# Editing a nanobody against a bacterial t-SNARE coiled-coil homology domain-containing protein

Target sequence: MSKRTLTVQDIMLMQRQLEAAEQLNNILGQTVAEIGDVVSGIESATVQDKKVAAALDKIKSAINNLEKKVEEFTKGLK

Starting nanobody, numbered sequentially rather than by an antibody scheme: EVQLVESGGGVVQPGGSLRLSCVASRIDFSSTSMAWYRQTPGNQRDWLATILIRGVQGYADSVKGRFTVSRDNAKNTVYLQMNSLRPEDTALYYCRDALSSYWGQGTLVTVSS

A model of the two together, with the target as the first chain:
């Protein structure tokens, strides 16, 4: 086999991995929007208290950590 | 108080392009996920795209491949580049702080021959 030549199978695997990364990004974006709809409903329906504010901060931190992992996975494909 | 101002809407022909902007003030923008929605009369707002604080972008199936969300943290601005516009893209377009109840007032996009 000639050195440093990409095969059709290599290209097809790379394409499938990129498609999977795109789907993960889209799911994350949609999930954040759905969480935002819930947050909006809570904020309009109740007086904020400490437990609700703390829960929202934890949700924001979890989303940031998940975004970081998605970035790391995507960069690992390159 | 948070303020979000959309701009860039207008009238275009099918197949045309527009770039929407949303300028945010009085928020920590670089730590804020932003989203775009659109609404037609009598319908709920439809989610179109989200851009997260690290720049990850997610899109609804209806706009994937045609619309691109981006952000410029130095200008507190999120953008929506809309290409290959169709008559069904006619709507009022809103930006949003994705994890809050803060919305802009909207900018109108009309796609008509």
């Amino acid at each position: 086999m000639s050195k440093r030549t990409l095969t059709v199978q290599d290209i097809m695997l790379m394409q499938r991995q990129l498609e999977a990364a795109e789907q993960l990004n889209n799911i994350l974006g949609q999930t954040v929007a759905e969480i935002g709809d819930v947050v909006s409903g809570i904020e309009s329906a109740t007086v904020q208290d400490k437990k609700v504010a703390a829960a929202l901060d934890k949700i924001k931190s979890a989303i940031n950590n998940l975004e970081k992992k998605v970035e790391e996975f995507t960069k690992g494909l390159k | 108080e948070v303020q979000l101002v959309e701009s860039g809407g207008g009238v275009v022909q099918p197949g045309g392009s527009l770039r929407l902007s949303c300028v945010a003030s009085r928020i920590d923008f670089s730590s804020t996920s932003m989203a775009w929605y659109r609404q037609t009369p009598g319908n709920q707002r439809d989610w179109l795209a989200t851009i997260l604080i690290r720049g990850v972008q997610g899109y609804a199936d209806s706009v994937k491949g045609r619309f691109t969300v981006s952000r410029d943290n130095a200008k507190n601005t999120v953008y929506l580049q809309m290409n290959s516009l169709r008559p069904e893209d006619t709507a009022l377009y809103y930006c949003r702080d994705a994890l809050s109840s803060y919305w802009g007032q909207g900018t109108l996009v009309t796609v008509s021959s």

All structures and binding outcomes here are computed predictions, and none came from an assay.

## R54E

R54, in the binder's CDR2, lay against target E67, K68 and E71. It formed a salt bridge with E71 and a backbone hydrogen bond to E67, but sat near the like charge of K68. Predicted binding after R54E was worse than that of the starting nanobody, which remained the working design.

The glutamate's backbone bonded to target E71 and K75 instead. Binder S33 gained a hydrogen bond to target E67, but binder I53, G55 and V56 lost their backbone bonds to it. In this pose, those losses and the missing salt bridge probably outweighed the gains.

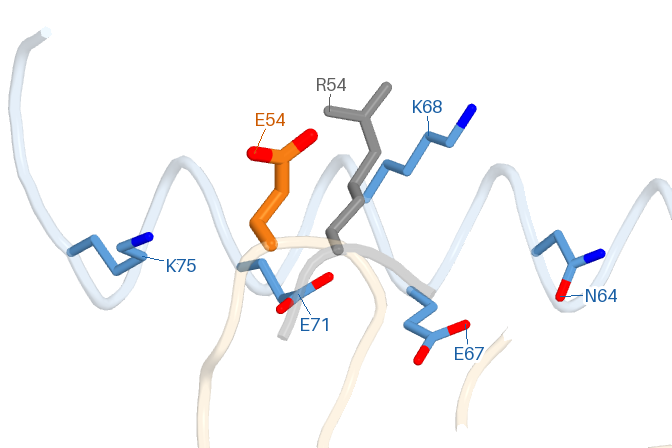
R54E near target E67, K68, E71 and K75, with the old side chain gray, the new one orange and target residues blue. Each close-up shows one of several predicted models, with close polar atoms joined by dashes; the text goes by what most predictions agree on, which may be fewer bonds.

## R96Y

The binder's CDR3 residue R96 made a salt bridge with target D37 and a hydrogen bond to the backbone of G36. The R96Y mutant was predicted to be far less able to bind and was dropped.

It could not be placed reliably on the target. A rigid, uncharged ring may have been a poor substitute for a flexible, positive side chain beside an aspartate.

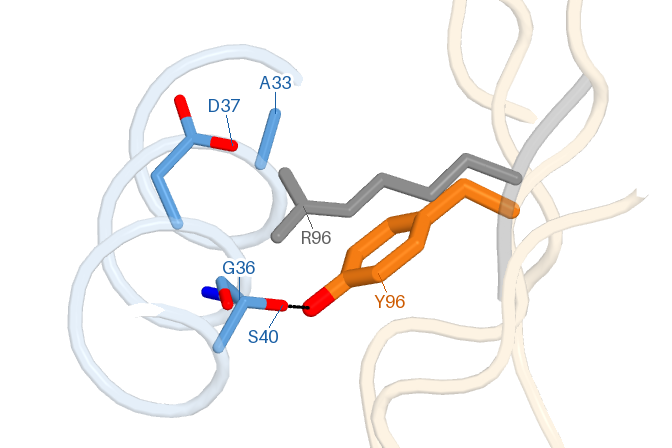
R96Y beside target G36 and D37.

## G58R+R96T

Binder G58, in CDR2, only grazed target N25, N26 and G29, while binder R96 bonded to target G36 and D37. Benchmarked against the working design, G58R+R96T ranked far lower for predicted binding.

No dependable complex emerged. Crowding at 58 or the loss of a long, positive side chain at 96 could have been responsible.

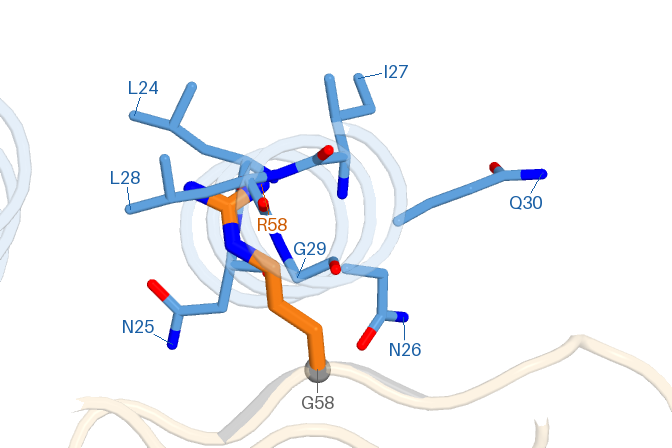
G58R laid onto the earlier pose, near target N25, N26 and G29.

## Q57N

Q57, in the binder's CDR2, made only glancing contact with target N25 and N26. The binder bearing Q57N was predicted to engage the target more tightly, and it became the working design.

Asparagine kept the amide on a shorter side chain and brushed the same two residues, so the contacts did not explain the gain.

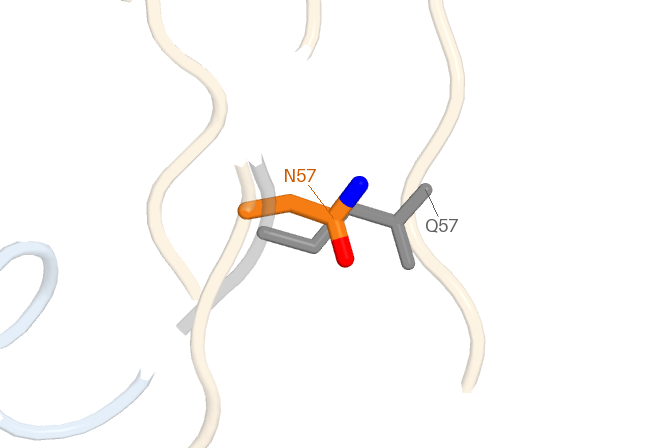
Q57N, with no target residue near enough to be drawn.

## L52Y+R96K

The binder's CDR2 residue L52 rested on target L28, V32 and E67, and binder R96 still held target G36 and D37. Together, L52Y+R96K were predicted to help binding, and both joined N57 in the working design.

The pose shifted. Y52 lay against target N25, L28, E67 and E71 and hydrogen-bonded to the backbone of N25 and G29, while K96 had no lasting contact. Binder S33 gained a hydrogen bond to target E67, binder I53 a backbone bond to target E71, and framework Y37 a contact with target A33. Binder T50 let go of target G29 and V32.

Tyrosine plausibly suited this partly polar site by offering both a broad ring and a hydroxyl, though neither edit was tried alone. The salt bridge to target D37 was evidently dispensable in the new pose.

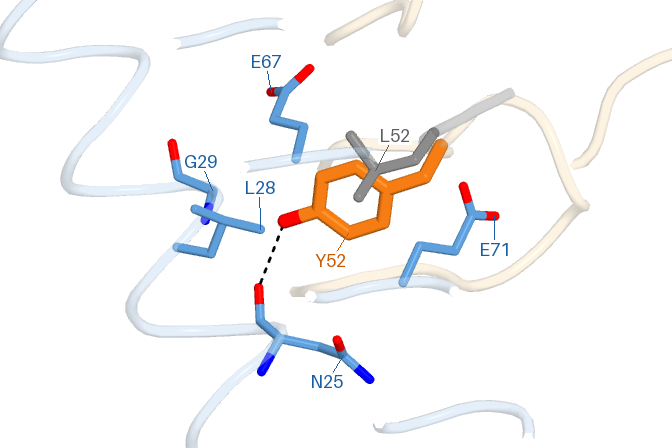
L52Y among target N25, L28, G29, E67 and E71, with the old binder laid onto the new pose.

## T32V+R54E

Binder T32, in CDR1, had no persistent target contact. Binder R54 now formed a salt bridge with target E72 and backbone bonds to E71 and K75. Under T32V+R54E, predicted binding was essentially unaffected, and the working design stayed as it was.

Binder V32 made no steady contact either. E54 kept the backbone bond to target E71 and formed a salt bridge with K75. With both an acidic and a basic partner in reach, position 54 could apparently carry either charge in this pose.

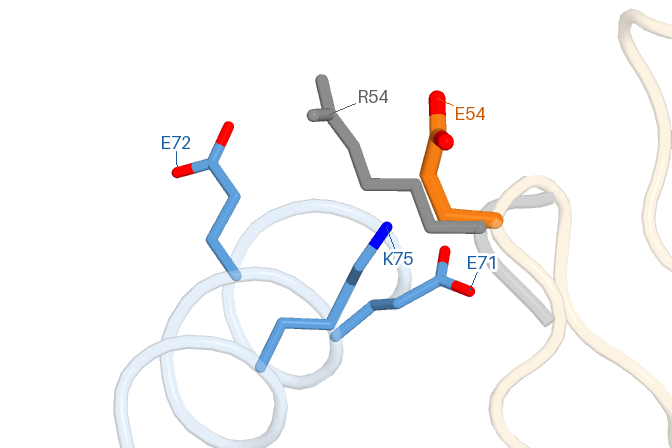
R54E beside target E71, E72 and K75.

## Y52R

Binder Y52 bonded to the backbone of target N25 and G29 and leaned on L28, E67 and E71. Predicted binding after Y52R was far worse than that of the working design.

The mutant had no trustworthy pose. Although two target glutamates were nearby, a positive charge apparently could not replace the shape and hydrogen bonding of tyrosine.

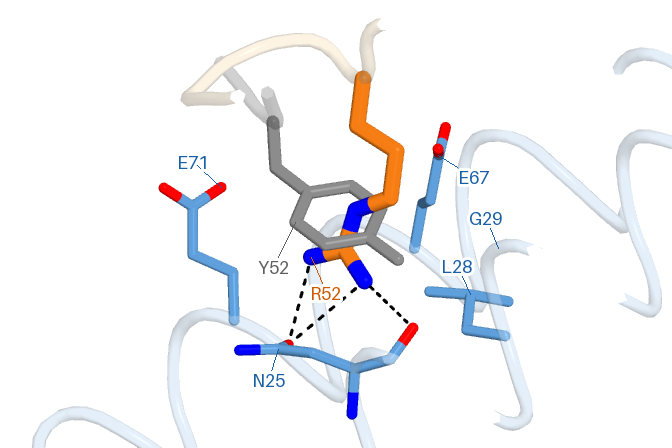
Y52R among target N25, L28, G29, E67 and E71.

## I53F

I53, in the binder's CDR2, sat against target K68 and made a backbone bond to E71. The I53F mutant was expected to be much less able to bind.

Its position on the target was left uncertain. The larger ring may have prevented the loop from lying close enough to the helix for its backbone bonds.

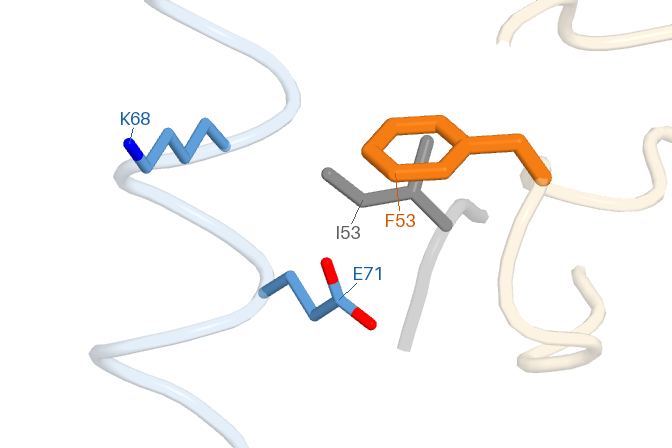
I53F next to target K68 and E71.

## G58Y+L99I

Binder G58 skimmed target N25 and N26, while L99 in the binder's CDR3 nestled against target V32, K60 and I63. Set against the working design, G58Y+L99I ranked far lower for predicted binding.

No reliable pose was found. Tyrosine added bulk where there had been no side chain, and isoleucine moved a branch closer to the backbone. Either could have spoiled the fit.

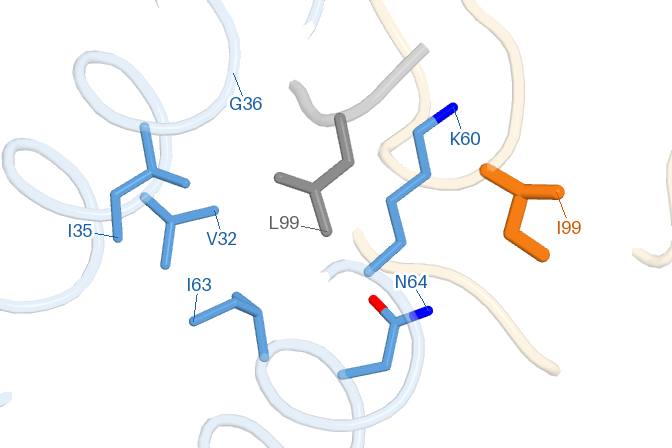
L99I laid onto the earlier pose, near target V32, K60 and I63.

## A98L+S101N

In the binder's CDR3, A98 touched target V32, and S101 hydrogen-bonded to target S40 and E43. The binder bearing A98L+S101N was modelled as engaging the target far less tightly.

L98 still touched target V32, and N101 lay against target S40 without either hydrogen bond. The lost bonds offered a likely explanation, though the larger leucine may also have contributed.

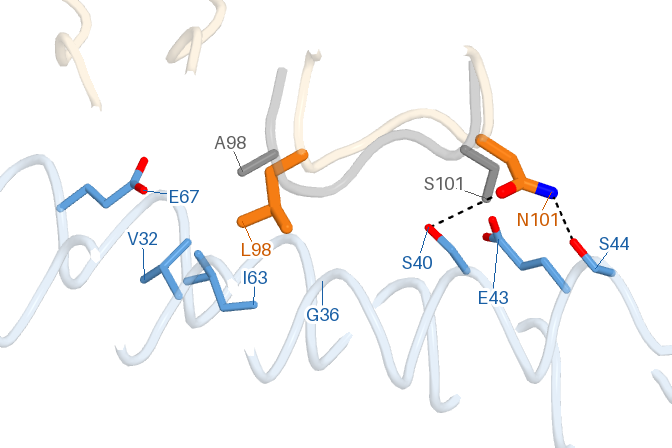
A98L+S101N near target V32, S40 and E43.

## T32V+N57Q

Binder T32 had no steady partner on the target, and binder N57 lightly brushed target N25 and N26. T32V+N57Q made no appreciable difference to predicted binding, so the working design kept T32 and N57.

The contacts at both positions were unchanged. Since this mutant restored the original glutamine, the earlier advantage of asparagine seemed not to hold in this setting.

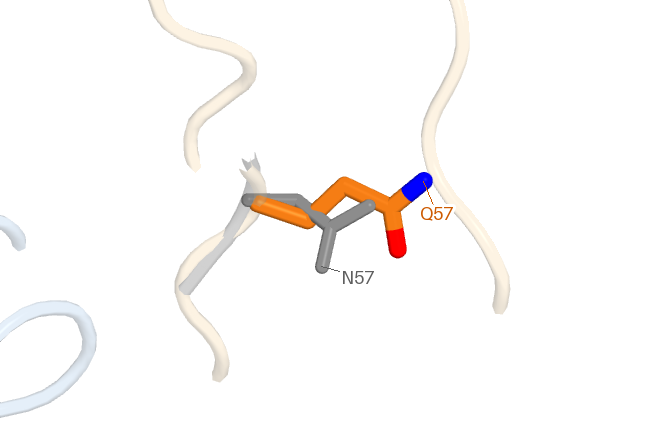
N57Q, with no target residue within drawing range.

## L99S

Binder L99 covered target V32 and I63 and also touched K60. Under L99S, predicted binding was far worse.

The complex could not be modelled with confidence. A small, polar serine probably left this largely hydrophobic patch uncovered, removing an anchor for CDR3.

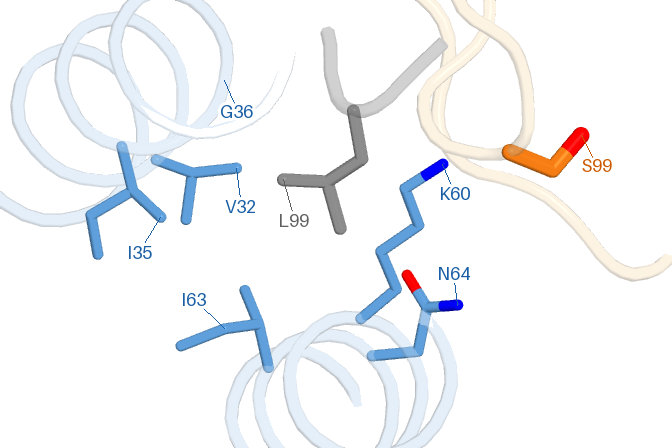
L99S laid onto the earlier pose, near target V32, K60 and I63.

## G55D+S101D

The backbone of binder G55, in CDR2, bonded to target E71, and binder S101 bonded to target S40 and E43. Computed binding after G55D+S101D fell far below that of the working design.

No convincing pose remained. Each edit put a negative charge near a target glutamate, so repulsion at either site was plausible, as was the loss of glycine's flexibility.

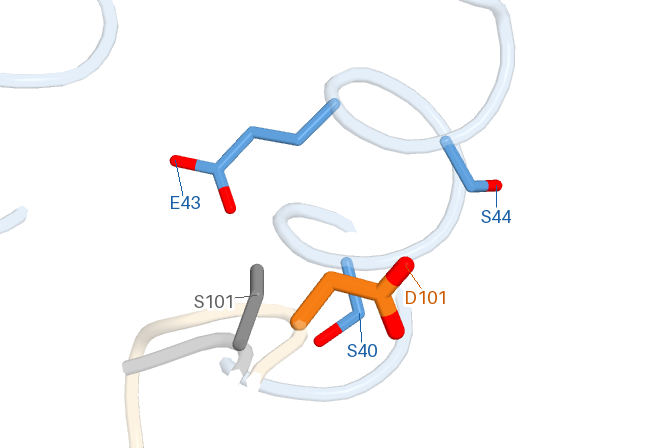
S101D beside target S40, E43 and S44.

## A98K+S100Y

Binder A98 rested on target V32, and its CDR3 neighbour S100 had only slight contact with target S40. A98K+S100Y was predicted to leave the binder far less able to bind.

The mutant's placement was unreliable. Both edits enlarged small residues flanking binder L99, and one brought a charge toward a hydrophobic valine. Either might have dislodged the loop.

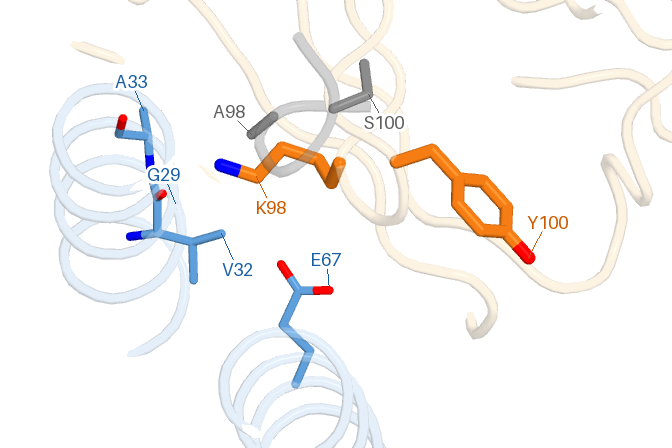
A98K+S100Y laid onto the earlier pose, near target G29, V32 and A33.

## Y52L+I53K

Binder Y52 bonded to the backbone of target N25 and G29, while binder I53 touched target K68 and bonded to E71. Compared with the working design, Y52L+I53K ranked far lower for predicted binding.

The pose moved. L52 returned to target L28, V32 and E67, and K53 lay against target N64. Binder T50 regained target G29 and binder Y37 bonded to target D37, but the bonds from binder S33 to target E67 and from binder R54 to target E71 disappeared. Losing the tyrosine probably mattered, although lysine's share could not be separated.

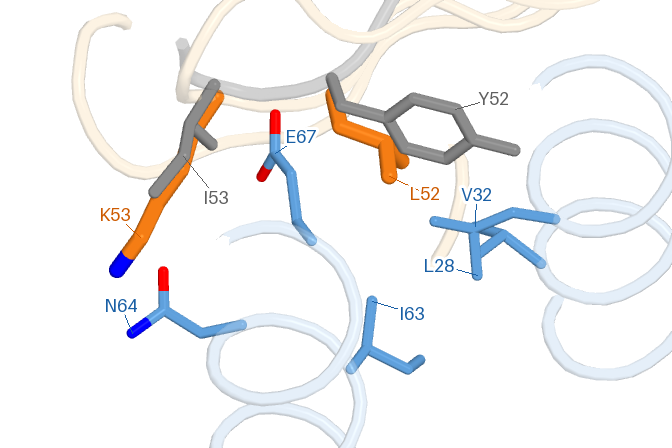
Y52L+I53K near target L28, V32, N64 and E67, with the old binder laid onto the new pose.

## Y52T

Binder Y52 spanned the gap from target N25, L28 and G29 to E67 and E71. The binder bearing Y52T was expected to engage the target far less tightly.

Threonine reached only target E67, and binder I53 and R54 lost their backbone bonds to target E71. New bonds from binder Y37 to target D37 and binder T50 to target G29 did not compensate. A hydroxyl alone was apparently insufficient without the ring's reach and surface.

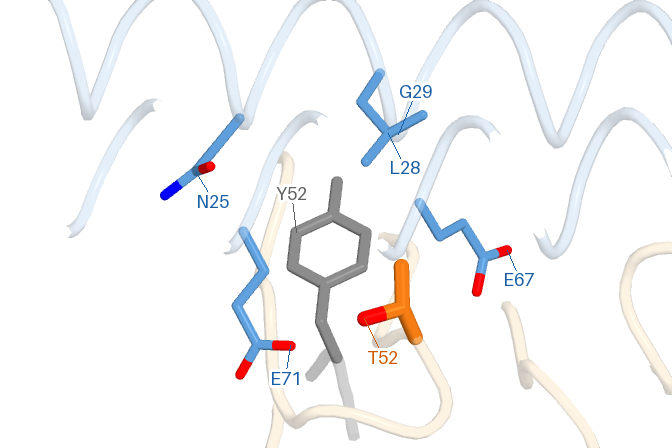
Y52T among target N25, L28, G29, E67 and E71.

## R54D+G58I

Binder R54 paired with target E72 and made backbone bonds to E71 and K75, while binder G58 passed lightly over target N25 and N26. R54D+G58I was predicted to hurt binding severely.

No credible pose was obtained. Because glutamate had been tolerated at 54 in this pose, suspicion fell on the added bulk at 58, although the shorter aspartate could also have been at fault.

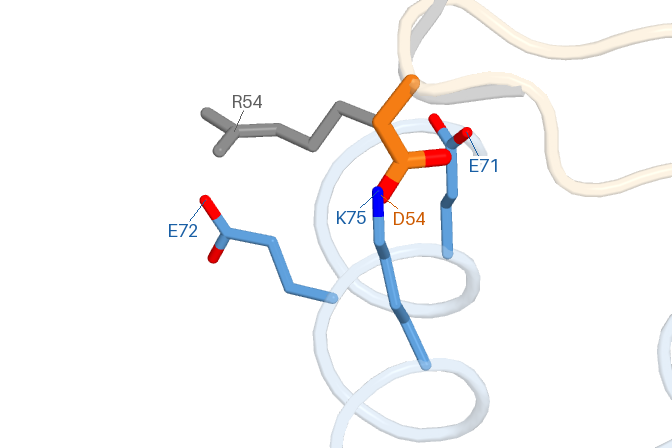
R54D laid onto the earlier pose, beside target E71, E72 and K75.

## S33T+G55V

Binder S33, in CDR1, hydrogen-bonded to target E67, and binder G55 made a backbone bond to target E71. Under S33T+G55V, modelled binding was much worse.

This mutant could not be positioned with any certainty. Valine may have crowded the helix or strained the CDR2 turn, but threonine's extra methyl could not be ruled out.

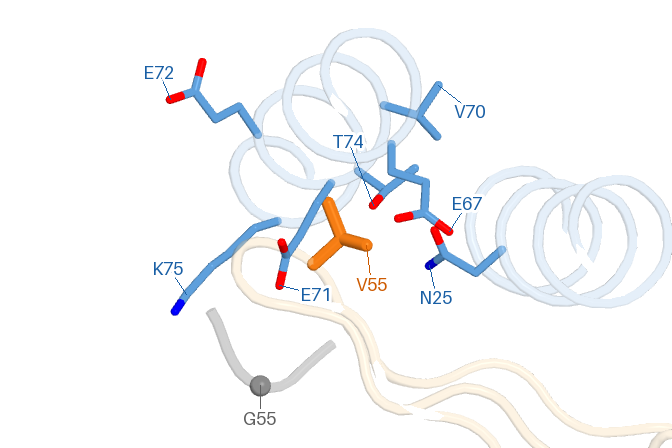
G55V laid onto the earlier pose, near target E71, T74 and K75.

## T32V

Binder T32 made no sustained contact with the target. Predicted binding after T32V alone was on par with that of the working design, and the edit was not kept.

Valine likewise found no steady partner. Swapping a hydroxyl for a methyl probably mattered little at a position outside the interface.

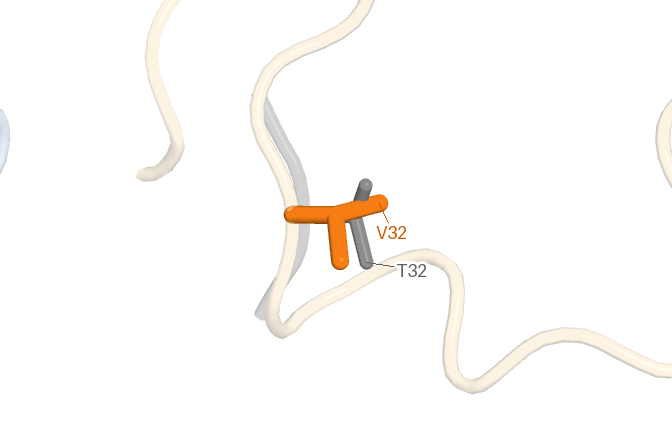
T32V, with no target residue close enough to appear.

## What this target wants from a binder

The best design carried L52Y+Q57N+R96K. Its predicted binding was far better than that of the starting nanobody, with moderate confidence in the modelled interface.

Best design: EVQLVESGGGVVQPGGSLRLSCVASRIDFSSTSMAWYRQTPGNQRDWLATIYIRGVNGYADSVKGRFTVSRDNAKNTVYLQMNSLRPEDTALYYCKDALSSYWGQGTLVTVSS

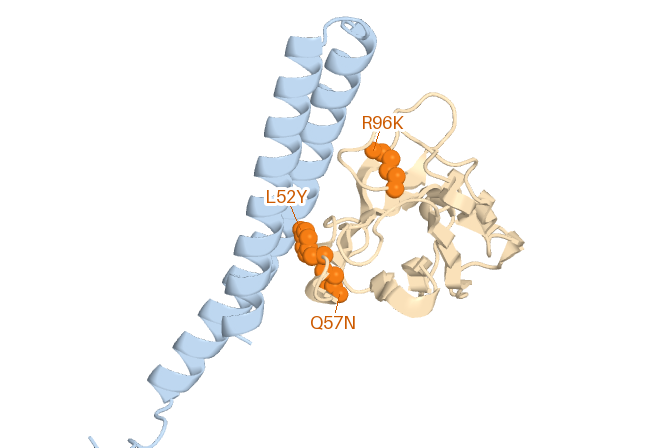
The whole complex, with the target pale blue, the binder pale orange and side chains that differ from the start as orange spheres.

The predictions favored a CDR2 lying close against the target's helices. Binder position 52 called for tyrosine, linking target N25 and G29 to the surface around E67 and E71, and arginine or threonine there fared far worse. The backbone of binder residues 53 to 56 bonded to target E71, with isoleucine preferred over phenylalanine at 53. Position 54 accepted arginine or glutamate in the final pose, pairing with target E72 or K75 respectively.

In CDR3, the predictions favored a hydrophobic leucine at 99 over target V32 and I63, with small neighbours and a serine at 101 bonding to target S40 and E43. Binder S33 supplied a bond to target E67 and binder Y59 one to target N26, while framework Y37 and W47 rested on target A33. Lysine served at binder position 96 without a steady contact, and positions 32 and 57 tolerated conservative edits in the final pose.

The predictions argued against shrinking binder residue 52 or 99 and against a ring at 53 or 96. Every mutant that replaced binder G55, G58, A98 or S101 also fared far worse, but each carried a second edit, so keeping those residues small was a precaution rather than an established requirement.